The target, a bacterial carrier domain-containing protein: MTEQDILTAVQDIFRDNFDDDTLVITRETCADDIEDWDSLEQINLLTAIEKKFNIKFKLSDVRGLKDVGDLLDLVARMV

The starting binder, an antibody Fv: VH: QVQLVQSGAEVKKPGASVKVSCKAFGYTFTDYSIHWVRQAPGQGLEWVGYIQPDSGGTNYAQKFQGRVTMTRDTSISTAYMELSRLRSDDTAVYYCARQSNSHFVDAILDYWGQGTMVTVSS VL: DIQMTQSPSSVSASVGDRVTIACRASQSINSLLNWYQQRPGKAPQLLIYAASTLQSGVPSRFSGSGSGTDFTLTINSLQPEDFATYYCQQFMTSRWTFGGGTKLEIK

Modelled complex:
């Protein structure tokens, strides 16, 4: 699975969860860039990613995530 | 076997500070947050805060902000809680407890230390 | 911070009884609630997590239910070892809070 495949899938998840089909994410995208990205939405996003990629995040895996790039790197290590 | 072993009972005068230790055994110390929860005699549980041993990052209950400091020494797998400017209503058993790391939404305290009695009296 | 209110503060019951303990949150916490058991003189122990999931080794007579603001812990067929204080705890926010506790006494 390529990093581009992961980014495409993660962007689709973001678009669905934020109900915004025009949303574009980059490796630099962070919670400050998306107004509705609060703690609850973080849980929803991570849960949807787990389902999409058939992976399970530990707390220590997600504790230090700062941006989408960190998230993509995490997914890539687990697939 | 996972185990948290705390330092012994302390008796302090008002205005003093106390530092309680919590040594972890049987797991990778830096993978799990350590929470501190206290219980005054005959009263319920009160959350004090937590420390993330990997980063040293902390989060404290509002009422303790400015009086509590949580630290750790990763070389000996030990967490510390220091409470300053003690007053009589700080008399309590202080527990350390490990937060599970099985899944990122599992915010449970799965293993607890034996407790440390801190008595503040004049 | 989110306040957790438990009721009753104490209950007396007989072995074999069914006991229900309530916990109410000051705002919605979805299902982000744990239950702990504390026997006299002991540290608390996890009983139920995420409102309804029993911790490994917990007898099936314990069950949890609820979501949003209203939660219950039920003990079916009370046993002598269930004589303890029970606490709910929310983890919806990074600043955790416990309920005030419910002391279960055997008649």
């Amino acid at each position: 699975m390529t990093e581009q495949d992961i980014l495409t899938a993660v962007q689709d998840i973001f678009r669905d969860n934020f109900d915004d089909d025009t949303l574009v994410i980059t490796r630099e995208t962070c919670a400050d860039d998306i107004e509705d990205w609060d703690s609850l939405e973080q849980i929803n996003l991570l849960t949807a990613i787990e389902k999409k990629f058939n992976i399970k995040f530990k707390l220590s895996d997600v504790r230090g995530l700062k941006d989408v790039g960190d998230l993509l790197d995490l997914v890539a290590r687990m697939v | 076997q996972v185990q948290l072993v705390q330092s012994g009972a302390e008796v302090k005068k008002p205005g003093a500070s106390v530092k309680v230790s919590c040594k972890a055994f049987g797991y990778t110390f830096t993978d799990y947050s350590i929470h501190w929860v206290r219980q005054a005699p005959g009263q319920g549980l009160e959350w004090v805060g937590y420390i993330q041993p990997d980063s040293g990052g902390t989060n404290y209950a509002q009422k303790f902000q400015g009086r509590v400091t949580m630290t750790r020494d990763t070389s000996i797998s030990t967490a510390y809680m220091e409470l300053s400017r003690l007053r009589s209503d700080d008399t309590a058993v202080y527990y350390c407890a490990r937060q599970s790391n099985s899944h990122f939404v599992d915010a449970i305290l799965d293993y607890w230390g034996q407790g440390t009695m801190v008595t503040v009296s004049s | 911070d989110i306040q957790m209110t438990q009721s009753p503060s104490s209950v007396s019951a007989s072995v074999g009884d069914r006991v229900t303990i309530a916990c109410r949150a000051s705002q919605s916490i979805n299902s982000l609630l744990n239950w702990y058991q504390q026997r006299p003189g002991k540290a608390p122990q996890l009983l139920i997590y995420a409102a309804s999931t029993l911790q490994s080794g917990v007898p099936s007579r314990f069950s949890g239910s609820g979501s949003g603001t209203d939660f219950t812990l039920t003990i079916n067929s009370l046993q002598p070892e269930d004589f303890a204080t029970y606490y709910c705890q929310q983890f919806m926010t990074s600043r955790w809070t416990f309920g005030g506790g419910t002391k279960l006494e055997i008649k």

The site spans helical target residues from S39 to E50, a loop at K56, F57 and K58, and another helical stretch from L59 to R63. At the start, heavy-chain Q52 and D54 in CDR-H2 meet target R63, while CDR-H3 supplies the other contacts. Numbering runs sequentially along each chain, not by an antibody scheme. All structures and binding effects here are computed, not measured. Each candidate is compared with the reference, the best design so far.

The first candidate combines heavy-chain V105L and I108R in CDR-H3. The valine only grazes target I43, and the isoleucine has no steady target contact. Taken together, the substitutions appear to favor predicted binding strongly, and both enter the reference. Heavy-chain L105 now rests against target I43, and heavy-chain Y50 and Q99 gain hydrogen bonds to target R63, though some contact with target L59 is lost. Leucine's longer reach may help, but the arginine could contribute indirectly.

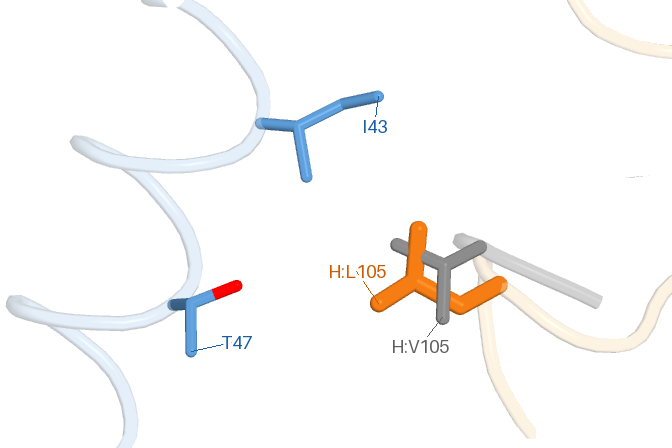
Heavy-chain V105L beside target I43 and T47, with the old side chain gray, the new one orange and the target blue. Each close-up shows one of several predicted models, with close polar atoms joined by dashes; the text follows the consensus of the predictions, so the two can differ.

Next come heavy-chain S102E and F104Y. The serine brushes target F57 and K58. The phenylalanine nestles among target I43, L46, F57, L59 and V62, with a backbone hydrogen bond to F57. Binding-wise, the variant is predicted to be greatly impaired. The glutamate stays marginal, while the tyrosine hydrogen-bonds to target T47 and the I43 backbone. Those bonds may not repay burying a hydroxyl, though either substitution could be responsible.

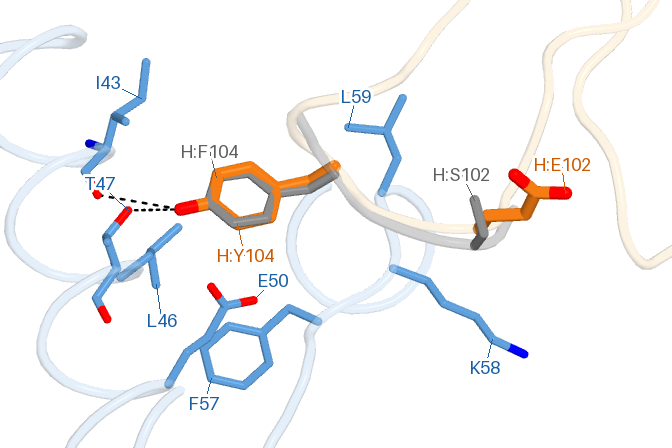
Heavy-chain F104Y and S102E with target I43, T47, F57 and K58.

Heavy-chain F104L puts a smaller, aliphatic side chain into that same hydrophobic patch. The prediction marks it as probably a much worse binder. Leucine keeps the backbone bond but no longer reaches target I43 or V62, and heavy-chain Y50 and Q99 lose their bonds to target R63. The ring likely fills the space better.

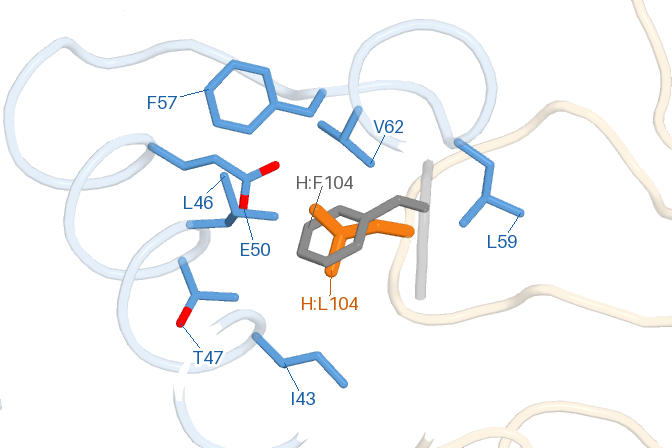
Heavy-chain F104L among target I43, L46, F57 and V62.

Heavy-chain H103P replaces a histidine that hydrogen-bonds to target E50 and lies against target K56. Under this variant, interaction is expected to be strongly disfavored. No reliable pose emerges. Proline cannot donate that bond and may also distort the loop.

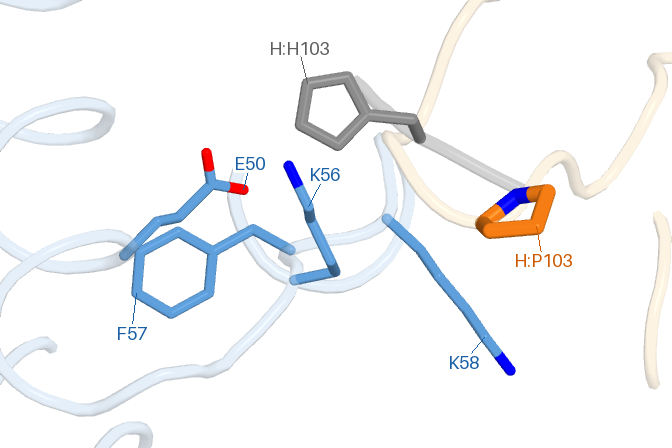
Heavy-chain H103P laid onto the reference pose, near target E50 and K56.

Heavy-chain F104N swaps the ring in the hydrophobic patch for a small amide. According to the prediction, it binds far worse than the reference. Its placement is uncertain, but a polar group is plausibly a poor match for such greasy neighbors.

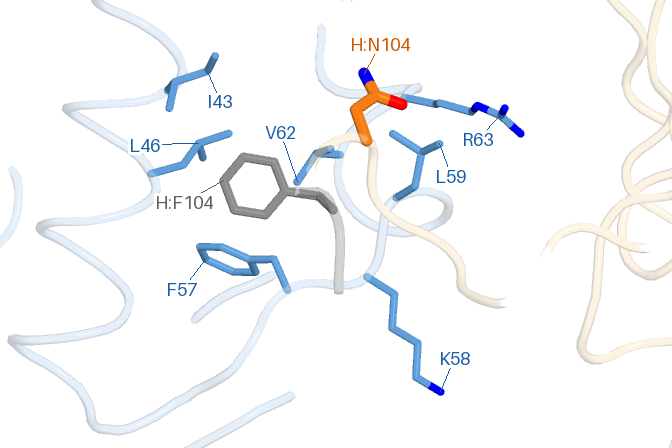
Heavy-chain F104N overlaid on the reference pose, with target L46, F57 and V62.

Heavy-chain Y50W and F104R change both the CDR-H2 tyrosine bonded to target R63 and the ring in the patch. Together they appear to disfavor modelled binding strongly. The complex has no dependable pose. Burying a charge is a likely cost, although tryptophan's share is unknown.

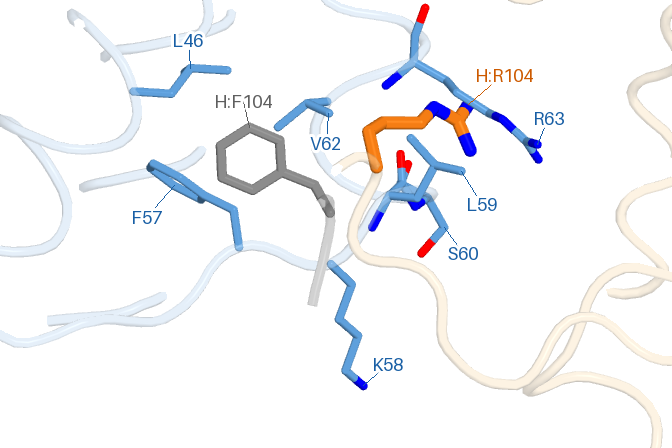
Heavy-chain F104R laid onto the reference pose, near target L46, F57 and R63.

Heavy-chain Q52S and Q99D replace glutamines near target R63: the first skims it and the second hydrogen-bonds to it. Predicted binding is improved, and both are carried forward. Heavy-chain D99 forms a salt bridge with R63, while the serine makes no lasting contact. Heavy-chain H35 also gains a bond to R63, and heavy-chain S102 and A107 engage target L59. Charge pairing is a reasonable explanation, though neither substitution is tested alone.

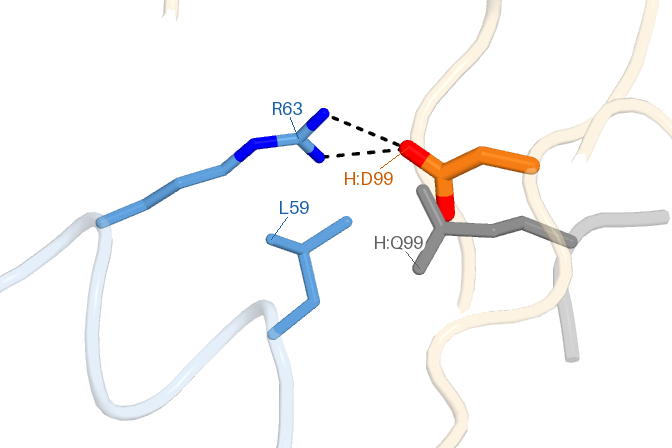
Heavy-chain Q99D with target L59 and R63.

Heavy-chain Y50H and F104Y again alter the tyrosine bonded to target R63 and the ring in the patch. The computed verdict is probably a worse binder. The histidine touches R63 without bonding, and the new tyrosine bonds to target E50 and the T47 backbone. Heavy-chain L105 and light-chain L32 lose target I43, suggesting that the polar bonds come at the expense of hydrophobic fit.

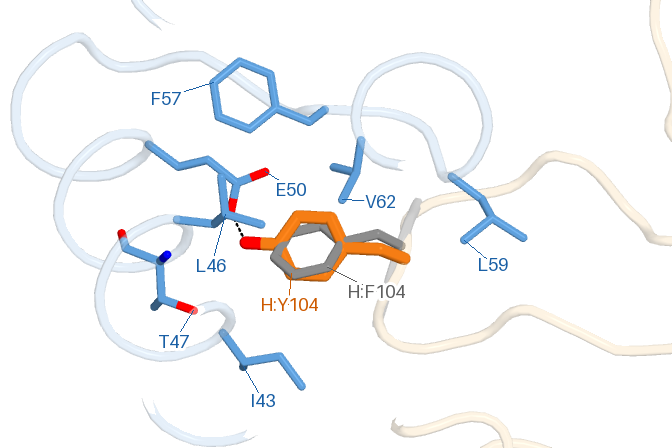
Heavy-chain F104Y with target I43, T47 and E50.

Heavy-chain H103N changes the partner of target E50 and K56, while light-chain T93S trims a CDR-L3 residue that grazes target S39. Interaction is expected to be heavily disfavored. With no trustworthy pose, the cause stays open, but asparagine may be too short to stand in for histidine.

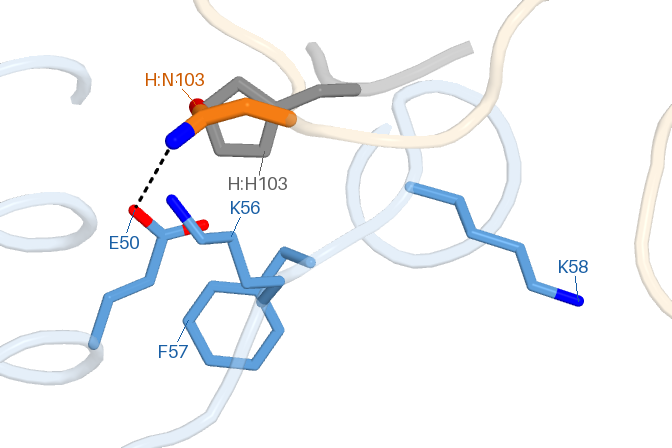
Heavy-chain H103N near target E50 and K56.

Heavy-chain S33I and S102M replace a CDR-H1 serine bonded to target R63 and a CDR-H3 serine whose backbone bonds to target L59. The variant is predicted to bind far worse than the reference. Both bonds disappear, as does the one from heavy-chain H35 to R63. Isoleucine leans on target L59 and S60 instead, and methionine hardly engages. Small residues may let these loops sit closer to the target.

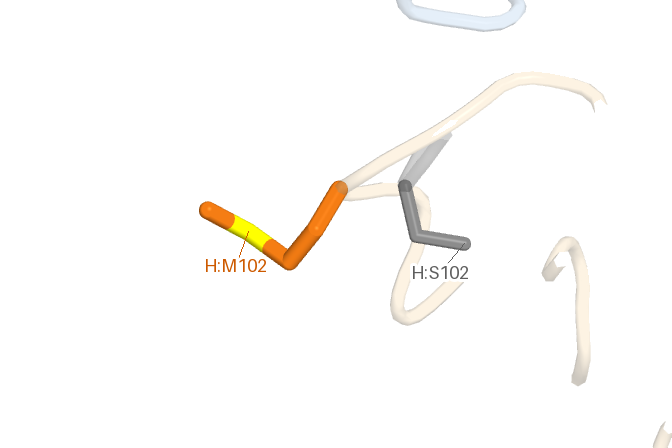
Heavy-chain S102M, with no target residue close enough to be drawn.

Heavy-chain A107H and light-chain M92I alter an alanine touching target L59 and a methionine lying across target S39, L40 and I43. As a pair, they appear to weaken computed binding greatly. The pose changes: histidine only brushes S39, and isoleucine makes backbone bonds to S39 and L40 but loses I43. Histidine's bulk or isoleucine's branching could force the shift.

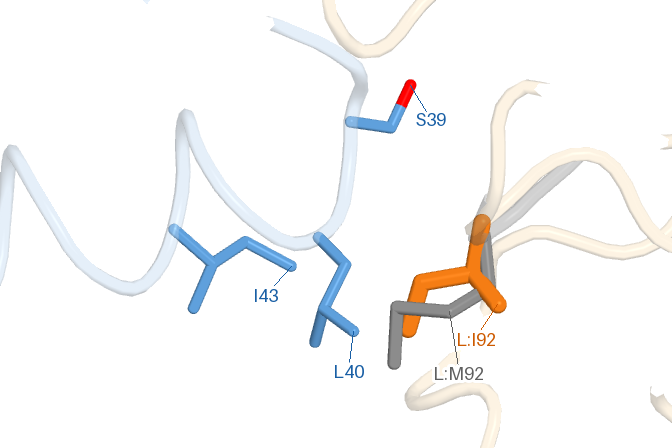
Light-chain M92I with target S39, L40 and I43, the old binder laid onto the new pose.

Heavy-chain F104R now comes alone, replacing the ring that contacts the hydrophobic patch. Modelled binding is severely impaired. No clear pose results, and arginine is enough to cause the drop, probably because its charge has to shed water among nonpolar residues.

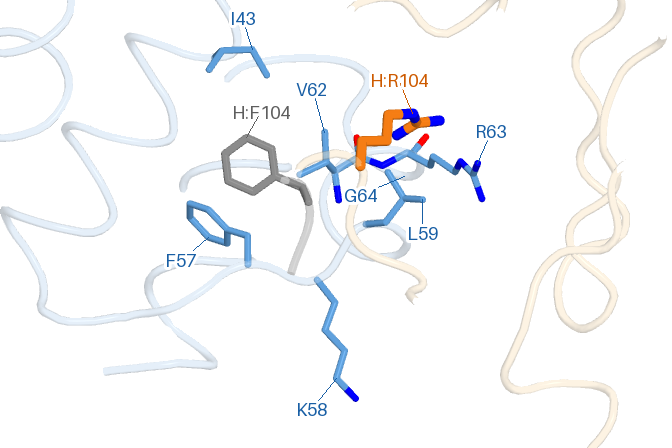
Heavy-chain F104R overlaid on the reference pose, near target I43, F57 and V62.

Heavy-chain H103K puts lysine where histidine meets target E50 and K56. By prediction, this is probably a far worse binder. The pose is unresolved. A positive charge might seem to suit E50, but histidine's shape and bonding geometry may matter more, and K56 could repel it.

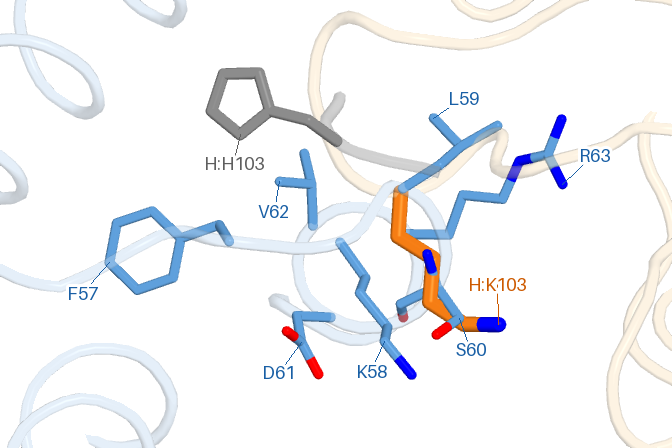
Heavy-chain H103K laid onto the reference pose, with target F57 through R63.

Heavy-chain H35D replaces the CDR-H1 histidine that hydrogen-bonds to target R63. Interaction is expected to be favored, and this becomes the reference. The aspartate takes over the R63 salt bridge from heavy-chain D99, which now rests against target L59. Light-chain W96 gains contact with both target residues. Heavy-chain Y50 loses its bond to R63, and heavy-chain N101 its bond to the target S60 backbone, so a better-placed charge seems to outweigh those losses.

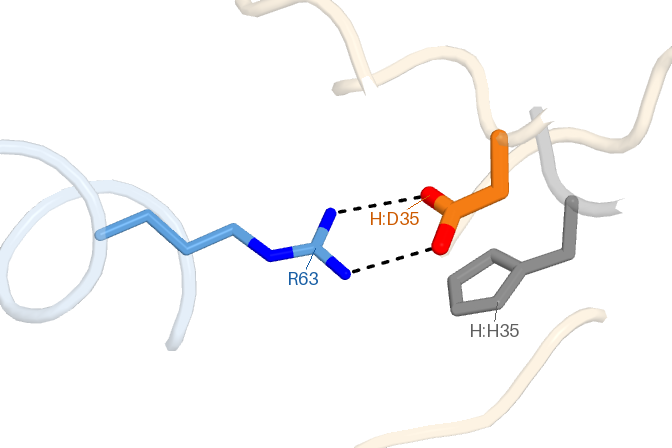
Heavy-chain H35D with target R63.

Heavy-chain N101S and F104Y change an asparagine still hydrogen-bonded to target S60 and the ring against target I43, L46, F57 and V62. According to the prediction, the variant binds far worse than the reference. Serine loses the S60 bond, tyrosine bonds to the I43 backbone, and heavy-chain S102 lets go of target L59. Either substitution might unseat the loop.

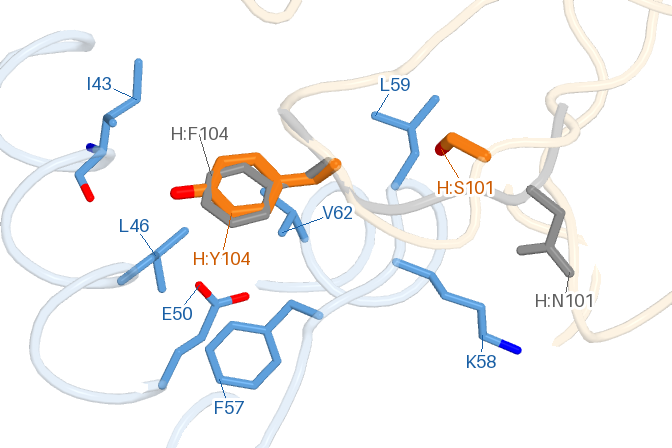
Heavy-chain F104Y and N101S with target I43, F57, K58 and L59.

Heavy-chain N101E and H103I replace the hydrogen-bond partners of target S60 and E50, respectively. Jointly, they appear to disfavor predicted binding sharply. There is no reliable pose to interpret, though isoleucine's side chain cannot bond to E50, which may contribute.

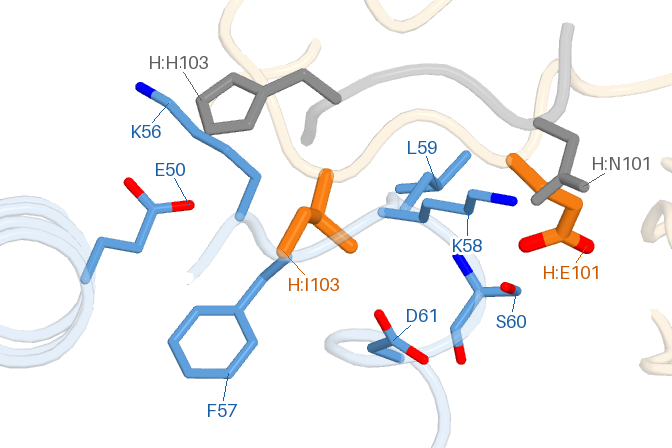
Heavy-chain H103I and N101E overlaid on the reference pose, near target E50, K56 and S60.

Heavy-chain F104R and A107E put charges in place of the ring in the patch and the alanine against target L59. Computed binding is greatly impaired. The binder finds no settled position, consistent with arginine's effect alone, so glutamate's role is unclear.

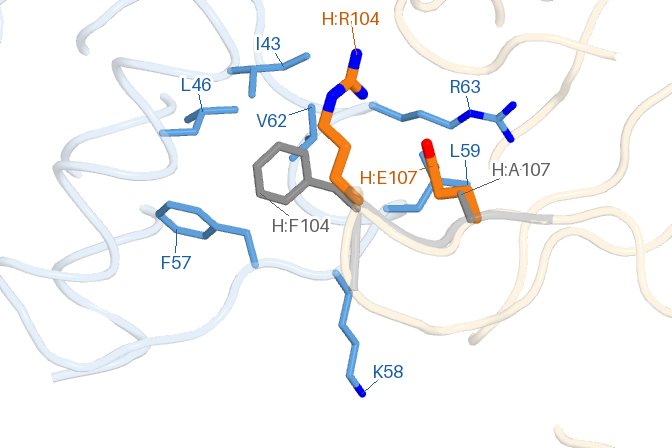
Heavy-chain F104R and A107E laid onto the reference pose, with target L46, F57 and L59.

The best design overall carries heavy-chain H35D, Q52S, Q99D, V105L and I108R. It has a confidently modelled interface and is predicted to bind far better than the start.

Its sequence: VH: QVQLVQSGAEVKKPGASVKVSCKAFGYTFTDYSIDWVRQAPGQGLEWVGYISPDSGGTNYAQKFQGRVTMTRDTSISTAYMELSRLRSDDTAVYYCARDSNSHFLDARLDYWGQGTMVTVSS VL: DIQMTQSPSSVSASVGDRVTIACRASQSINSLLNWYQQRPGKAPQLLIYAASTLQSGVPSRFSGSGSGTDFTLTINSLQPEDFATYYCQQFMTSRWTFGGGTKLEIK

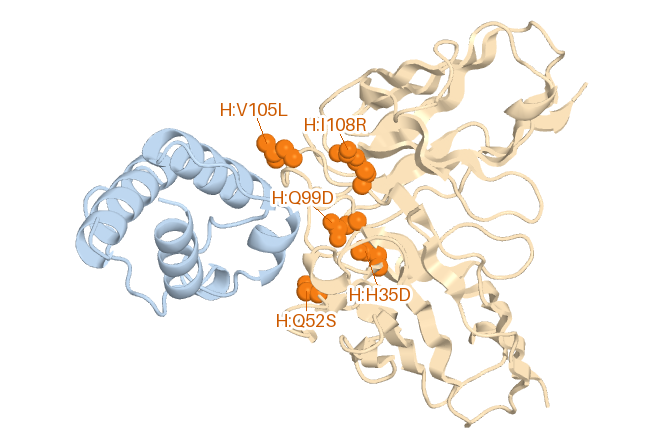
The final complex, target pale blue and binder pale orange, with side chains that differ from the start as orange spheres.

Against this target, the predictions favor phenylalanine at heavy-chain 104, filling the patch of target I43, L46, F57 and V62, and histidine at heavy-chain 103, bonding to target E50. Around target R63 they favor compact polar and acidic side chains: aspartate at heavy-chain 35, in a design that also has heavy-chain S33 and D99.

The supporting positions are less certain, since none is changed alone. Heavy-chain L105 and light-chain M92 give target I43 nonpolar cover, heavy-chain A107 and light-chain W96 do the same for target L59, and heavy-chain N101 and S102 hydrogen-bond to target S60 and L59. The predictions argue against smaller, polar or charged replacements at heavy-chain 104, against replacing heavy-chain H103 and, more tentatively, against bulk at heavy-chain 33, 102 and 107. Even tyrosine at heavy-chain 104, despite its added hydrogen bonds, appears only in candidates predicted to bind worse.